The target was the ribonucleotide-diphosphate reductase alpha subunit from Rhodobacterales.

Target sequence: MASFRMDCVLEWDGILSDPMTLTVNVIPDGPDHRGAGSFAMPTRFIGTAMRSEAPLRAIAHDGSGFDLTVHRFDMTTGIAYFRTLGALPVEDRRSA

Starting antibody Fv, numbered sequentially along each chain: VH: EVQLQESGAELMKPGASVKISCKATGYISTNDSTEWIKQRPGHSLEWIGEIDPREQIIYYNEKVKGKVTFTADASSNTAYMQLSSLTSEDSAVYYCARVSYLSNYWGQGTTLTVSS VL: DIELTQSPATLSVTPGDSVSLSCRASQSIMFLLHWYQQKSHESPRLLIKYADTLMSGIPSRFSGSGSGTDFTLSINSVETEDFGVYFCQQVARLPYTFGGGTKLDIK

All structures and outcomes here reflect computed predictions of the interface rather than laboratory measurements.

The first step was VH Ser33→Gln + VL Arg93→Phe. Ser33 had hydrogen-bonded to target Arg83, while Arg93 had rested against target Met75 and hydrogen-bonded to Thr76. Computed binding went down relative to the starting design, which remained the reference. The variant could not be placed reliably on the target. Losing either polar contact might have mattered, but the two effects could not be separated.

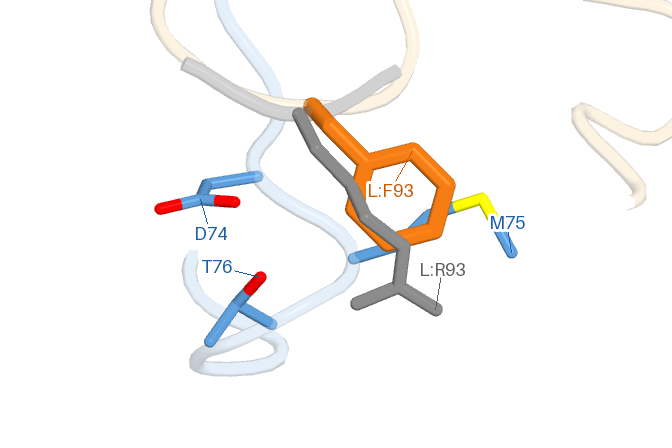
VL Arg93→Phe is shown with the old side chain in gray, the new one in orange, and target Asp74, Met75 and Thr76 in blue. Throughout, dashed lines are the polar contacts of just the one model drawn; the text counts only contacts that most of the models share.

Next came VL Ser28→Val + VL Phe31→Met, both in CDR-L1. Ser28 had only grazed target Met75, whereas Phe31 had covered target Ile46, Gly47, Met50 and Arg51. The pair was predicted to stabilize the complex and was carried into the new reference. Both new residues kept the old contacts, while VL Met30 reached target Phe73 and VL Tyr50 reached target Arg51. The surrounding side chains may have settled more closely, although neither change could be credited alone.

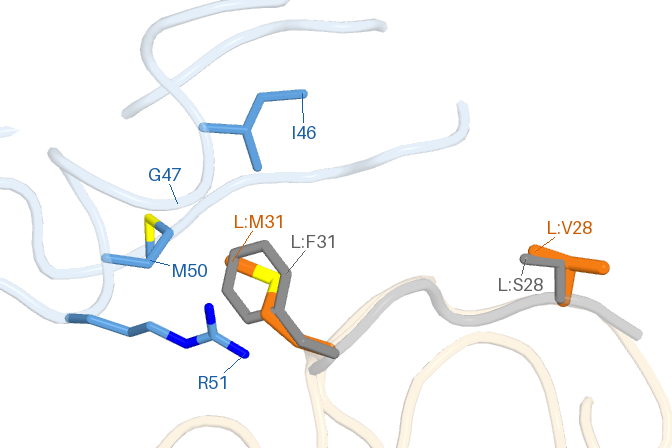
VL Ser28→Val + VL Phe31→Met is shown with target Ile46, Gly47, Met50 and Arg51.

VL Met30→Trp replaced a side chain nestled against target Ile46, Phe73 and Met75. The variant was expected to be a much weaker binder and was set aside. No dependable binding arrangement emerged. Plausibly, the large, rigid indole could not fit a hydrophobic patch that accommodated flexible methionine.

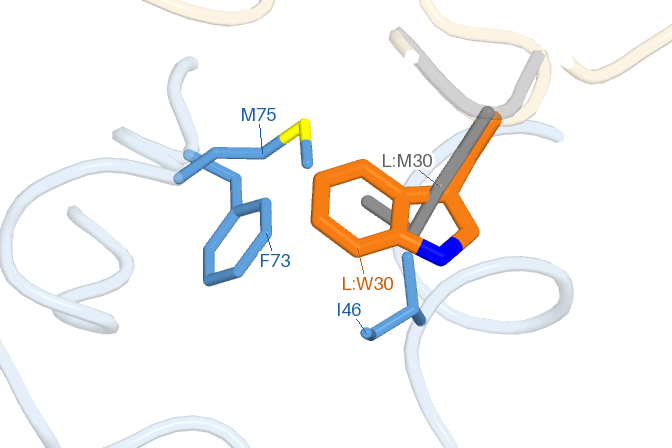
VL Met30→Trp is laid onto the earlier design's pose beside target Ile46, Phe73 and Met75.

VL Arg93→Gln altered only the CDR-L3 residue that touched target Met75 and hydrogen-bonded to Thr76. Computed binding fell sharply, so arginine stayed. The variant's position was too uncertain to assign contacts. Glutamine can also donate hydrogen bonds, which suggested that arginine's reach or charge mattered.

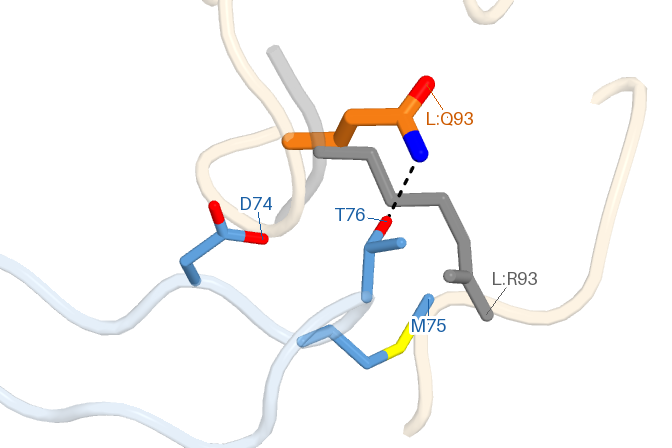
VL Arg93→Gln appears beside target Asp74, Met75 and Thr76.

In CDR-H2, VH Arg54→Gly removed a side chain that had lain against target Ile27 and Arg83. This change was expected to enhance affinity and entered the reference. The Gly54 backbone hydrogen-bonded to target Asn25, and VH Glu55 gained contacts with target Gly37 and Tyr81, including a hydrogen bond to the Gly37 backbone. VH Ser33 lost its bond to target Arg83, and VH Tyr59 left target Arg72. Relieving repulsion between two nearby arginines, and letting the loop settle, probably outweighed those losses.

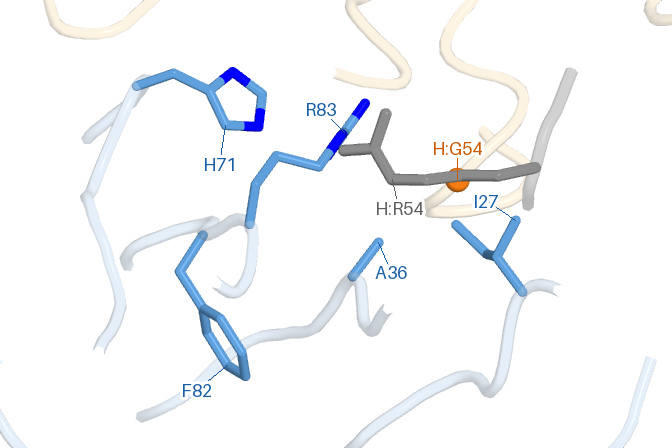
VH Arg54→Gly is drawn with target Ile27, Ala36, His71, Phe82 and Arg83.

VH Asp52→Tyr + VH Glu55→Phe exchanged two acids for aromatic residues. Both had formed salt bridges with target Arg83, and Glu55 had also touched target Ala36, Gly37 and Tyr81. The pair was predicted to destabilize the complex greatly and was dropped. No trustworthy placement was found. Removing both charge partners of Arg83 was a likely cause, though the added bulk could have contributed.

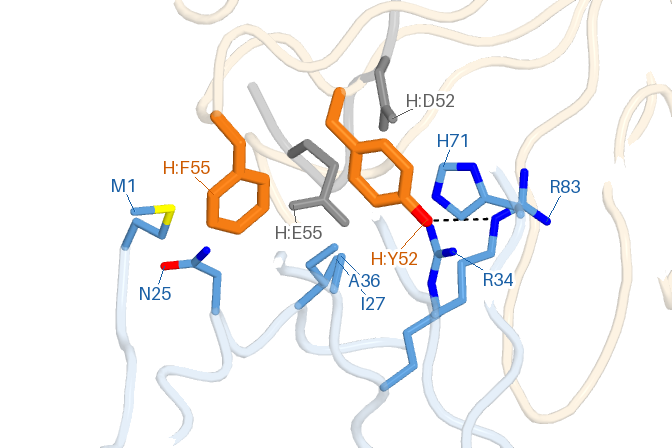
VH Asp52→Tyr + VH Glu55→Phe is shown with target residues including Asn25, Ile27, Ala36 and Arg83.

VL Thr53→Gln lengthened a CDR-L2 residue that had just brushed target Arg51. Computed binding went down, and the reference stood. Gln53 made fuller contact with Arg51 and VL Leu32 reached target Met50, but VH Leu102 lost touch with target Glu53. These mixed shifts did not clearly explain the result.

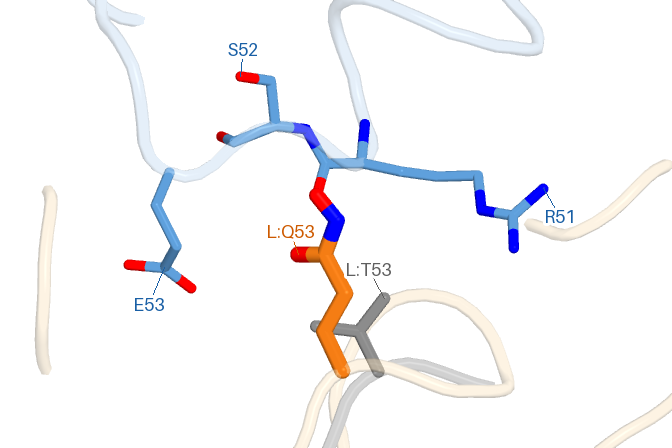
VL Thr53→Gln appears with target Arg51, Ser52 and Glu53.

One position away, VL Asp52→Glu extended the acid that lay against target Arg51 in a salt bridge. It was expected to reduce affinity and was not kept. The bridge survived, but VH Glu55 lost its contact with target Ala36 and its salt bridge to Arg83, and VH Ile57 left target Tyr81. Accommodating the extra methylene may have shifted the whole Fv.

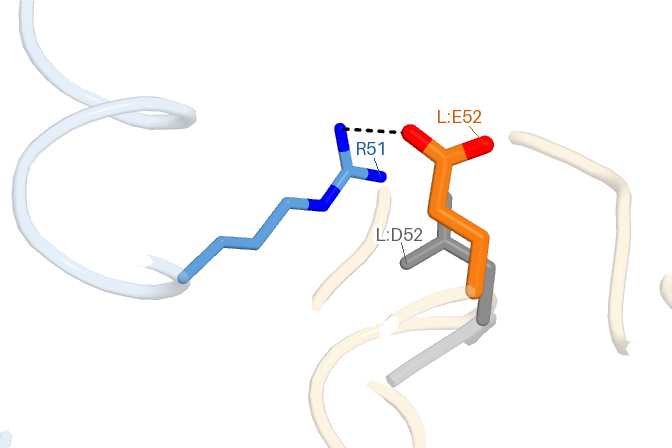
VL Asp52→Glu is shown beside target Arg51.

The following step was VH Glu55→Leu. The glutamate had covered target Ala36, Gly37 and Tyr81, hydrogen-bonded to the Gly37 backbone and paired with Arg83. Computed binding went up, making this variant the reference. Leucine preserved the packing without either polar interaction, and VH Leu102 lost contact with target Glu53. The patch apparently suited a nonpolar side chain, which costs less to withdraw from water, while VH Asp52 still paired with target Arg83.

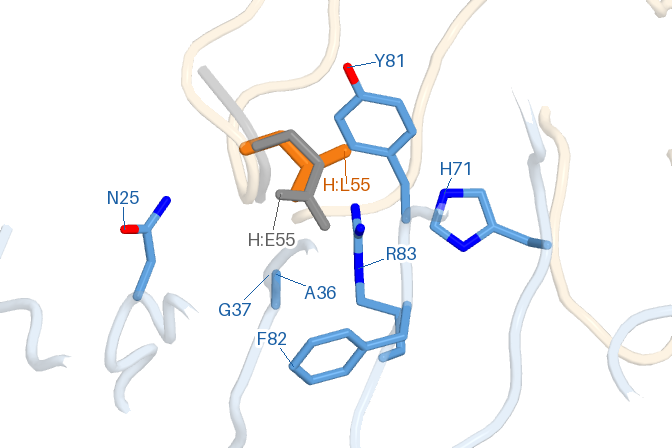
VH Glu55→Leu is drawn among target residues including Ala36, Gly37, Tyr81 and Arg83.

VH Gly54→His + VL Met30→Phe put a ring into each chain. Gly54 had bonded through its backbone to target Asn25, and Met30 had touched target Ile46 and Met75. A far weaker binder was predicted, so neither change was retained. Yet those contacts persisted, and His54 added packing against target Ile27 and a hydrogen bond to Arg83. Further contacts formed with target Arg72 and Asp74, while VH Asn31 lost target Ile27. The contacts did not account for so large a decline.

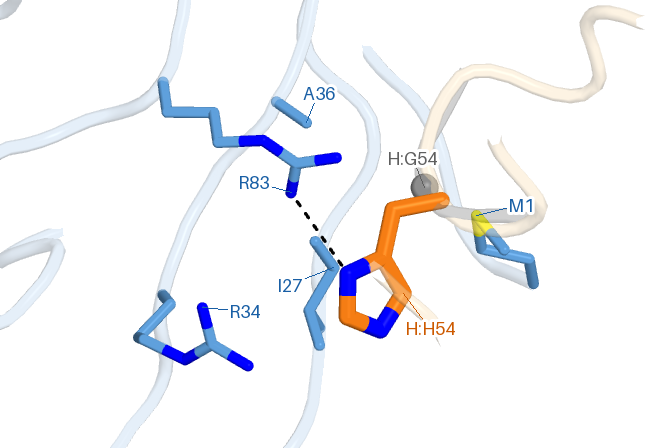
VH Gly54→His appears with target Met1, Ile27, Arg34, Ala36 and Arg83.

VL Met31→Phe restored the starting residue where methionine lay over target Ile46, Gly47, Met50 and Arg51. Computed binding was essentially unchanged, and methionine stayed. Phenylalanine covered the same surface, and VH Tyr101 gained a hydrogen bond to the backbone of target Ala54. Either hydrophobic residue seemed adequate. This hinted that VL Val28 had contributed to the earlier paired gain, although it was never tested alone and the background had since changed.

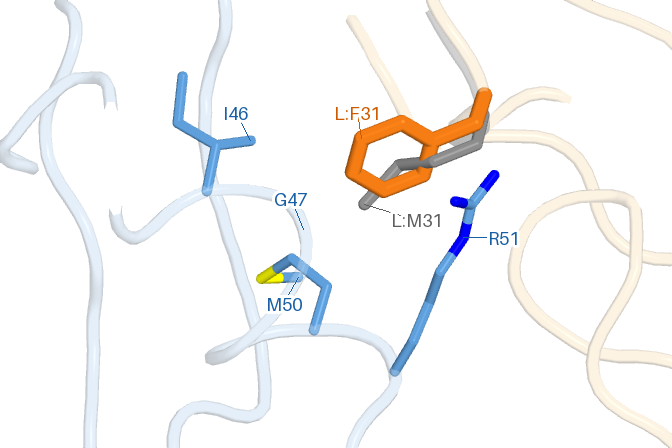
VL Met31→Phe is shown against target Ile46, Gly47, Met50 and Arg51.

VH Leu55→Val + VL Ala92→Leu shortened one side chain and enlarged another. Leu55 had covered target Ala36, Gly37 and Tyr81, while Ala92 had sat against target Met75, their backbones hydrogen-bonded. The combination was expected to reduce affinity severely and was discarded. Its placement on the target was unresolved. Crowding at position 92, lost reach at position 55, or both could have been responsible.

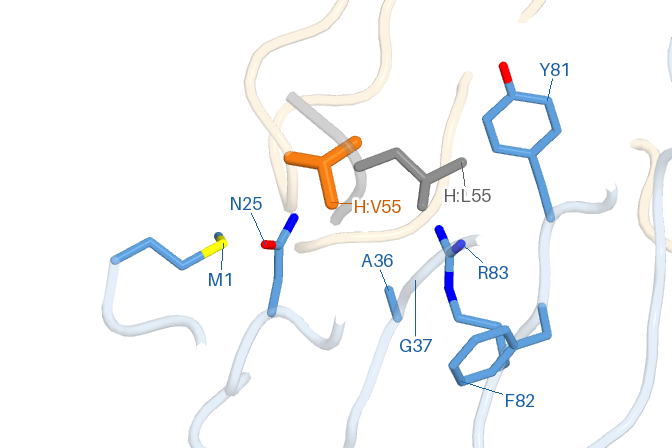
VH Leu55→Val is laid onto the earlier design's pose near target residues including Ala36, Gly37 and Tyr81.

VL Tyr50→Glu + VL Arg93→Glu introduced two acids. Tyr50 had leaned on target Met50 and Arg51 and hydrogen-bonded to the His71 backbone, and Arg93 had engaged target Met75 and Thr76. Computed binding dropped steeply, leaving the reference in place. Glu50 scarcely reached the target, and Glu93 kept the Thr76 bond but lost Met75. VL Met31 and Leu32 lost target Ile46 and Phe73, respectively, although VL Tyr96 gained packing against target Arg72. Eroded hydrophobic packing was a likely explanation.

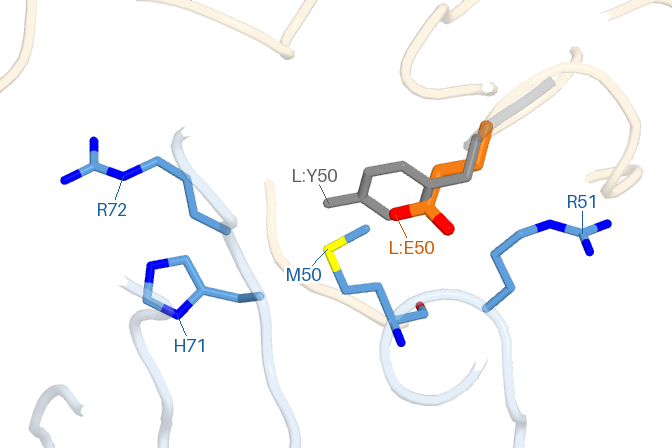
VL Tyr50→Glu is drawn with target Met50, Arg51, His71 and Arg72.

VL Tyr50→Met replaced the same tyrosine, with its contacts to target Met50, Arg51 and His71. Predicted affinity hardly moved, and the reference kept tyrosine. Methionine maintained the packing and lacked the His71 bond, but its backbone hydrogen-bonded to Arg51. Nonpolar coverage therefore seemed more important here than the ring itself.

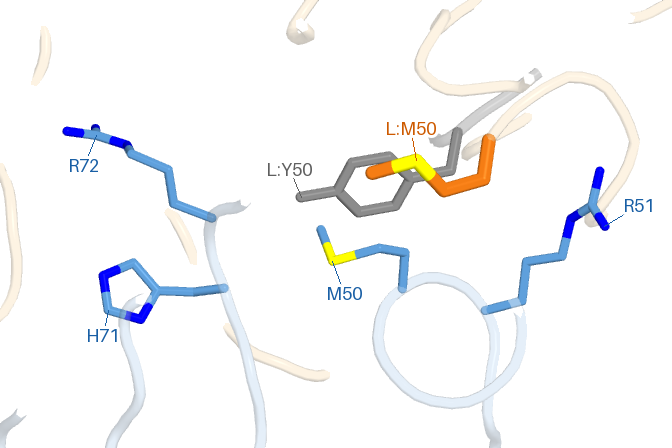
VL Tyr50→Met appears beside target Met50, Arg51, His71 and Arg72.

In CDR-H3, VH Ser100→Asn changed a residue with no persistent target contact. It was predicted neither to stabilize nor to destabilize the complex appreciably, so serine remained. Asparagine likewise found no stable partner, which probably explained the indifference, though neighboring VH Tyr101 gained contact with target Leu85.

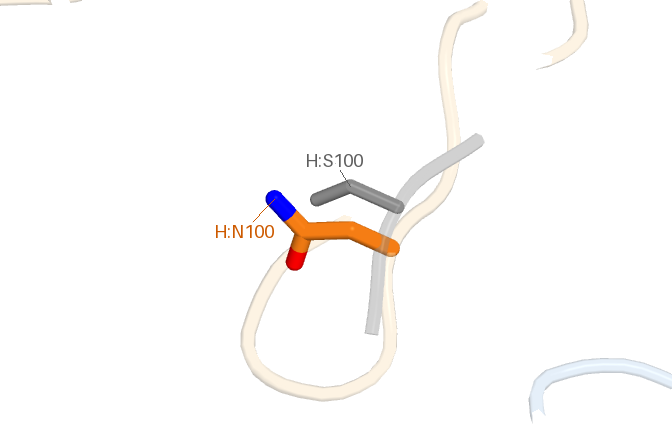
VH Ser100→Asn is shown with no target residue near enough to draw.

VL Met31→Asp placed a charge where methionine covered target Ile46, Gly47, Met50 and Arg51. The variant was expected to be a weaker binder and was not adopted. Aspartate formed a salt bridge with Arg51 but gave up the rest of the patch. The ion pair apparently could not replace the broader coverage of methionine or phenylalanine.

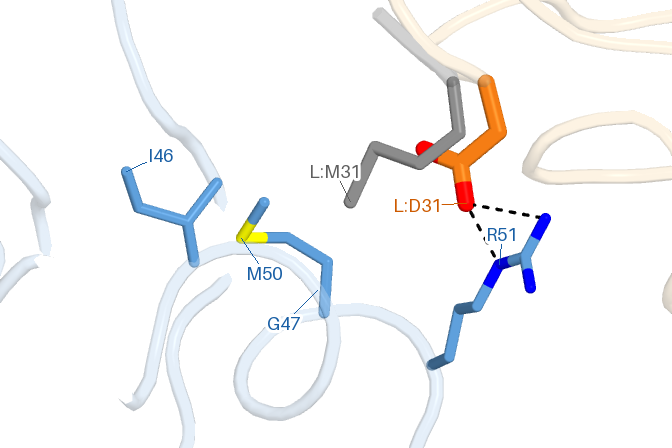
VL Met31→Asp is drawn with target Ile46, Gly47, Met50 and Arg51.

VL Ala92→Val added branching to the residue that touched target Met75 and paired with its backbone. This was predicted to destabilize the complex strongly, and alanine was retained. Valine kept both interactions and reached target Phe73, and new contacts appeared elsewhere with target His71, Arg72 and Asp74. However, VL Leu32 lost target Phe73 and Met75, and VL Met31 lost target Ile46. The extra bulk probably displaced CDR-L1 from its hydrophobic patch, consistent with the earlier variant containing Leu92.

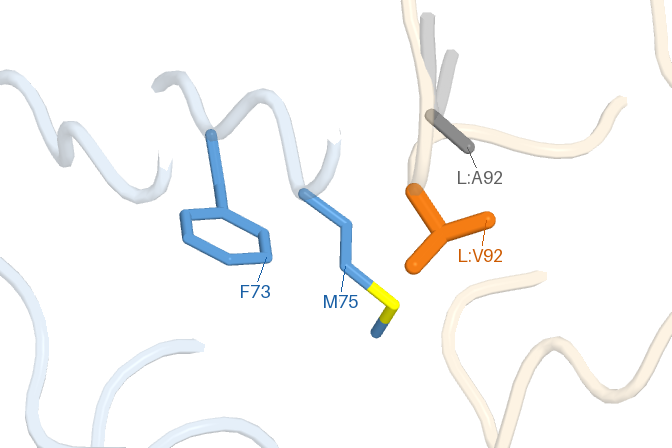
VL Ala92→Val appears beside target Phe73 and Met75.

The best design overall carried VH Arg54→Gly + VH Glu55→Leu + VL Ser28→Val + VL Phe31→Met. Its interface was confidently modelled, and it was expected to be a much stronger binder than the starting Fv.

Final sequence: VH: EVQLQESGAELMKPGASVKISCKATGYISTNDSTEWIKQRPGHSLEWIGEIDPGLQIIYYNEKVKGKVTFTADASSNTAYMQLSSLTSEDSAVYYCARVSYLSNYWGQGTTLTVSS VL: DIELTQSPATLSVTPGDSVSLSCRASQVIMMLLHWYQQKSHESPRLLIKYADTLMSGIPSRFSGSGSGTDFTLSINSVETEDFGVYFCQQVARLPYTFGGGTKLDIK

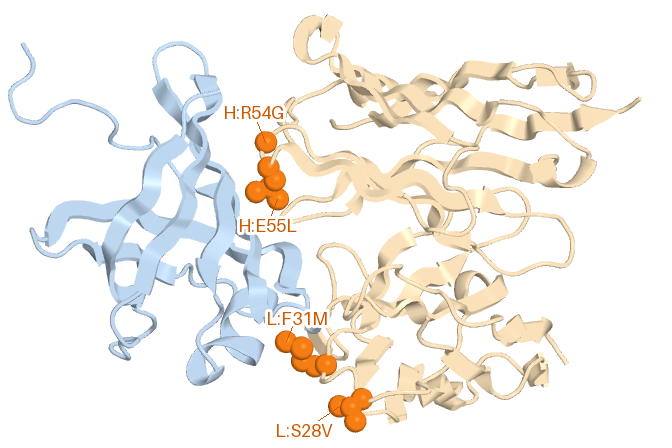
The whole final complex is shown with the target in pale blue, the binder in pale orange, and side chains that differ from the start as orange spheres.

On the VL side, the predictions favored closely fitted nonpolar coverage of target Ile46, Met50, Phe73 and Met75. This came from Met30, methionine or phenylalanine at 31, Leu32, and tyrosine or methionine at 50. They also favored a small Ala92 against the backbone of target Met75, a long Arg93 spanning target Met75 and Thr76, and aspartate over glutamate at VL 52 opposite target Arg51.

On the VH side, they favored glycine at 54 and leucine at 55, the latter against target Ala36, Gly37 and Tyr81. VH Asp52 and Glu50 supplied salt bridges to target Arg83 and Arg72, respectively, and VH Tyr101 hydrogen-bonded to the target backbone at Ser52 and Glu53, although none of these three was varied alone.

The predictions argued against a positive charge beside target Arg83, replacing both of its acidic partners with aromatics, adding bulk at VL 30 or 92, replacing VL Arg93, and trading broad hydrophobic coverage for an acid. They favored preserving the fit of neighboring residues over simply adding contacts.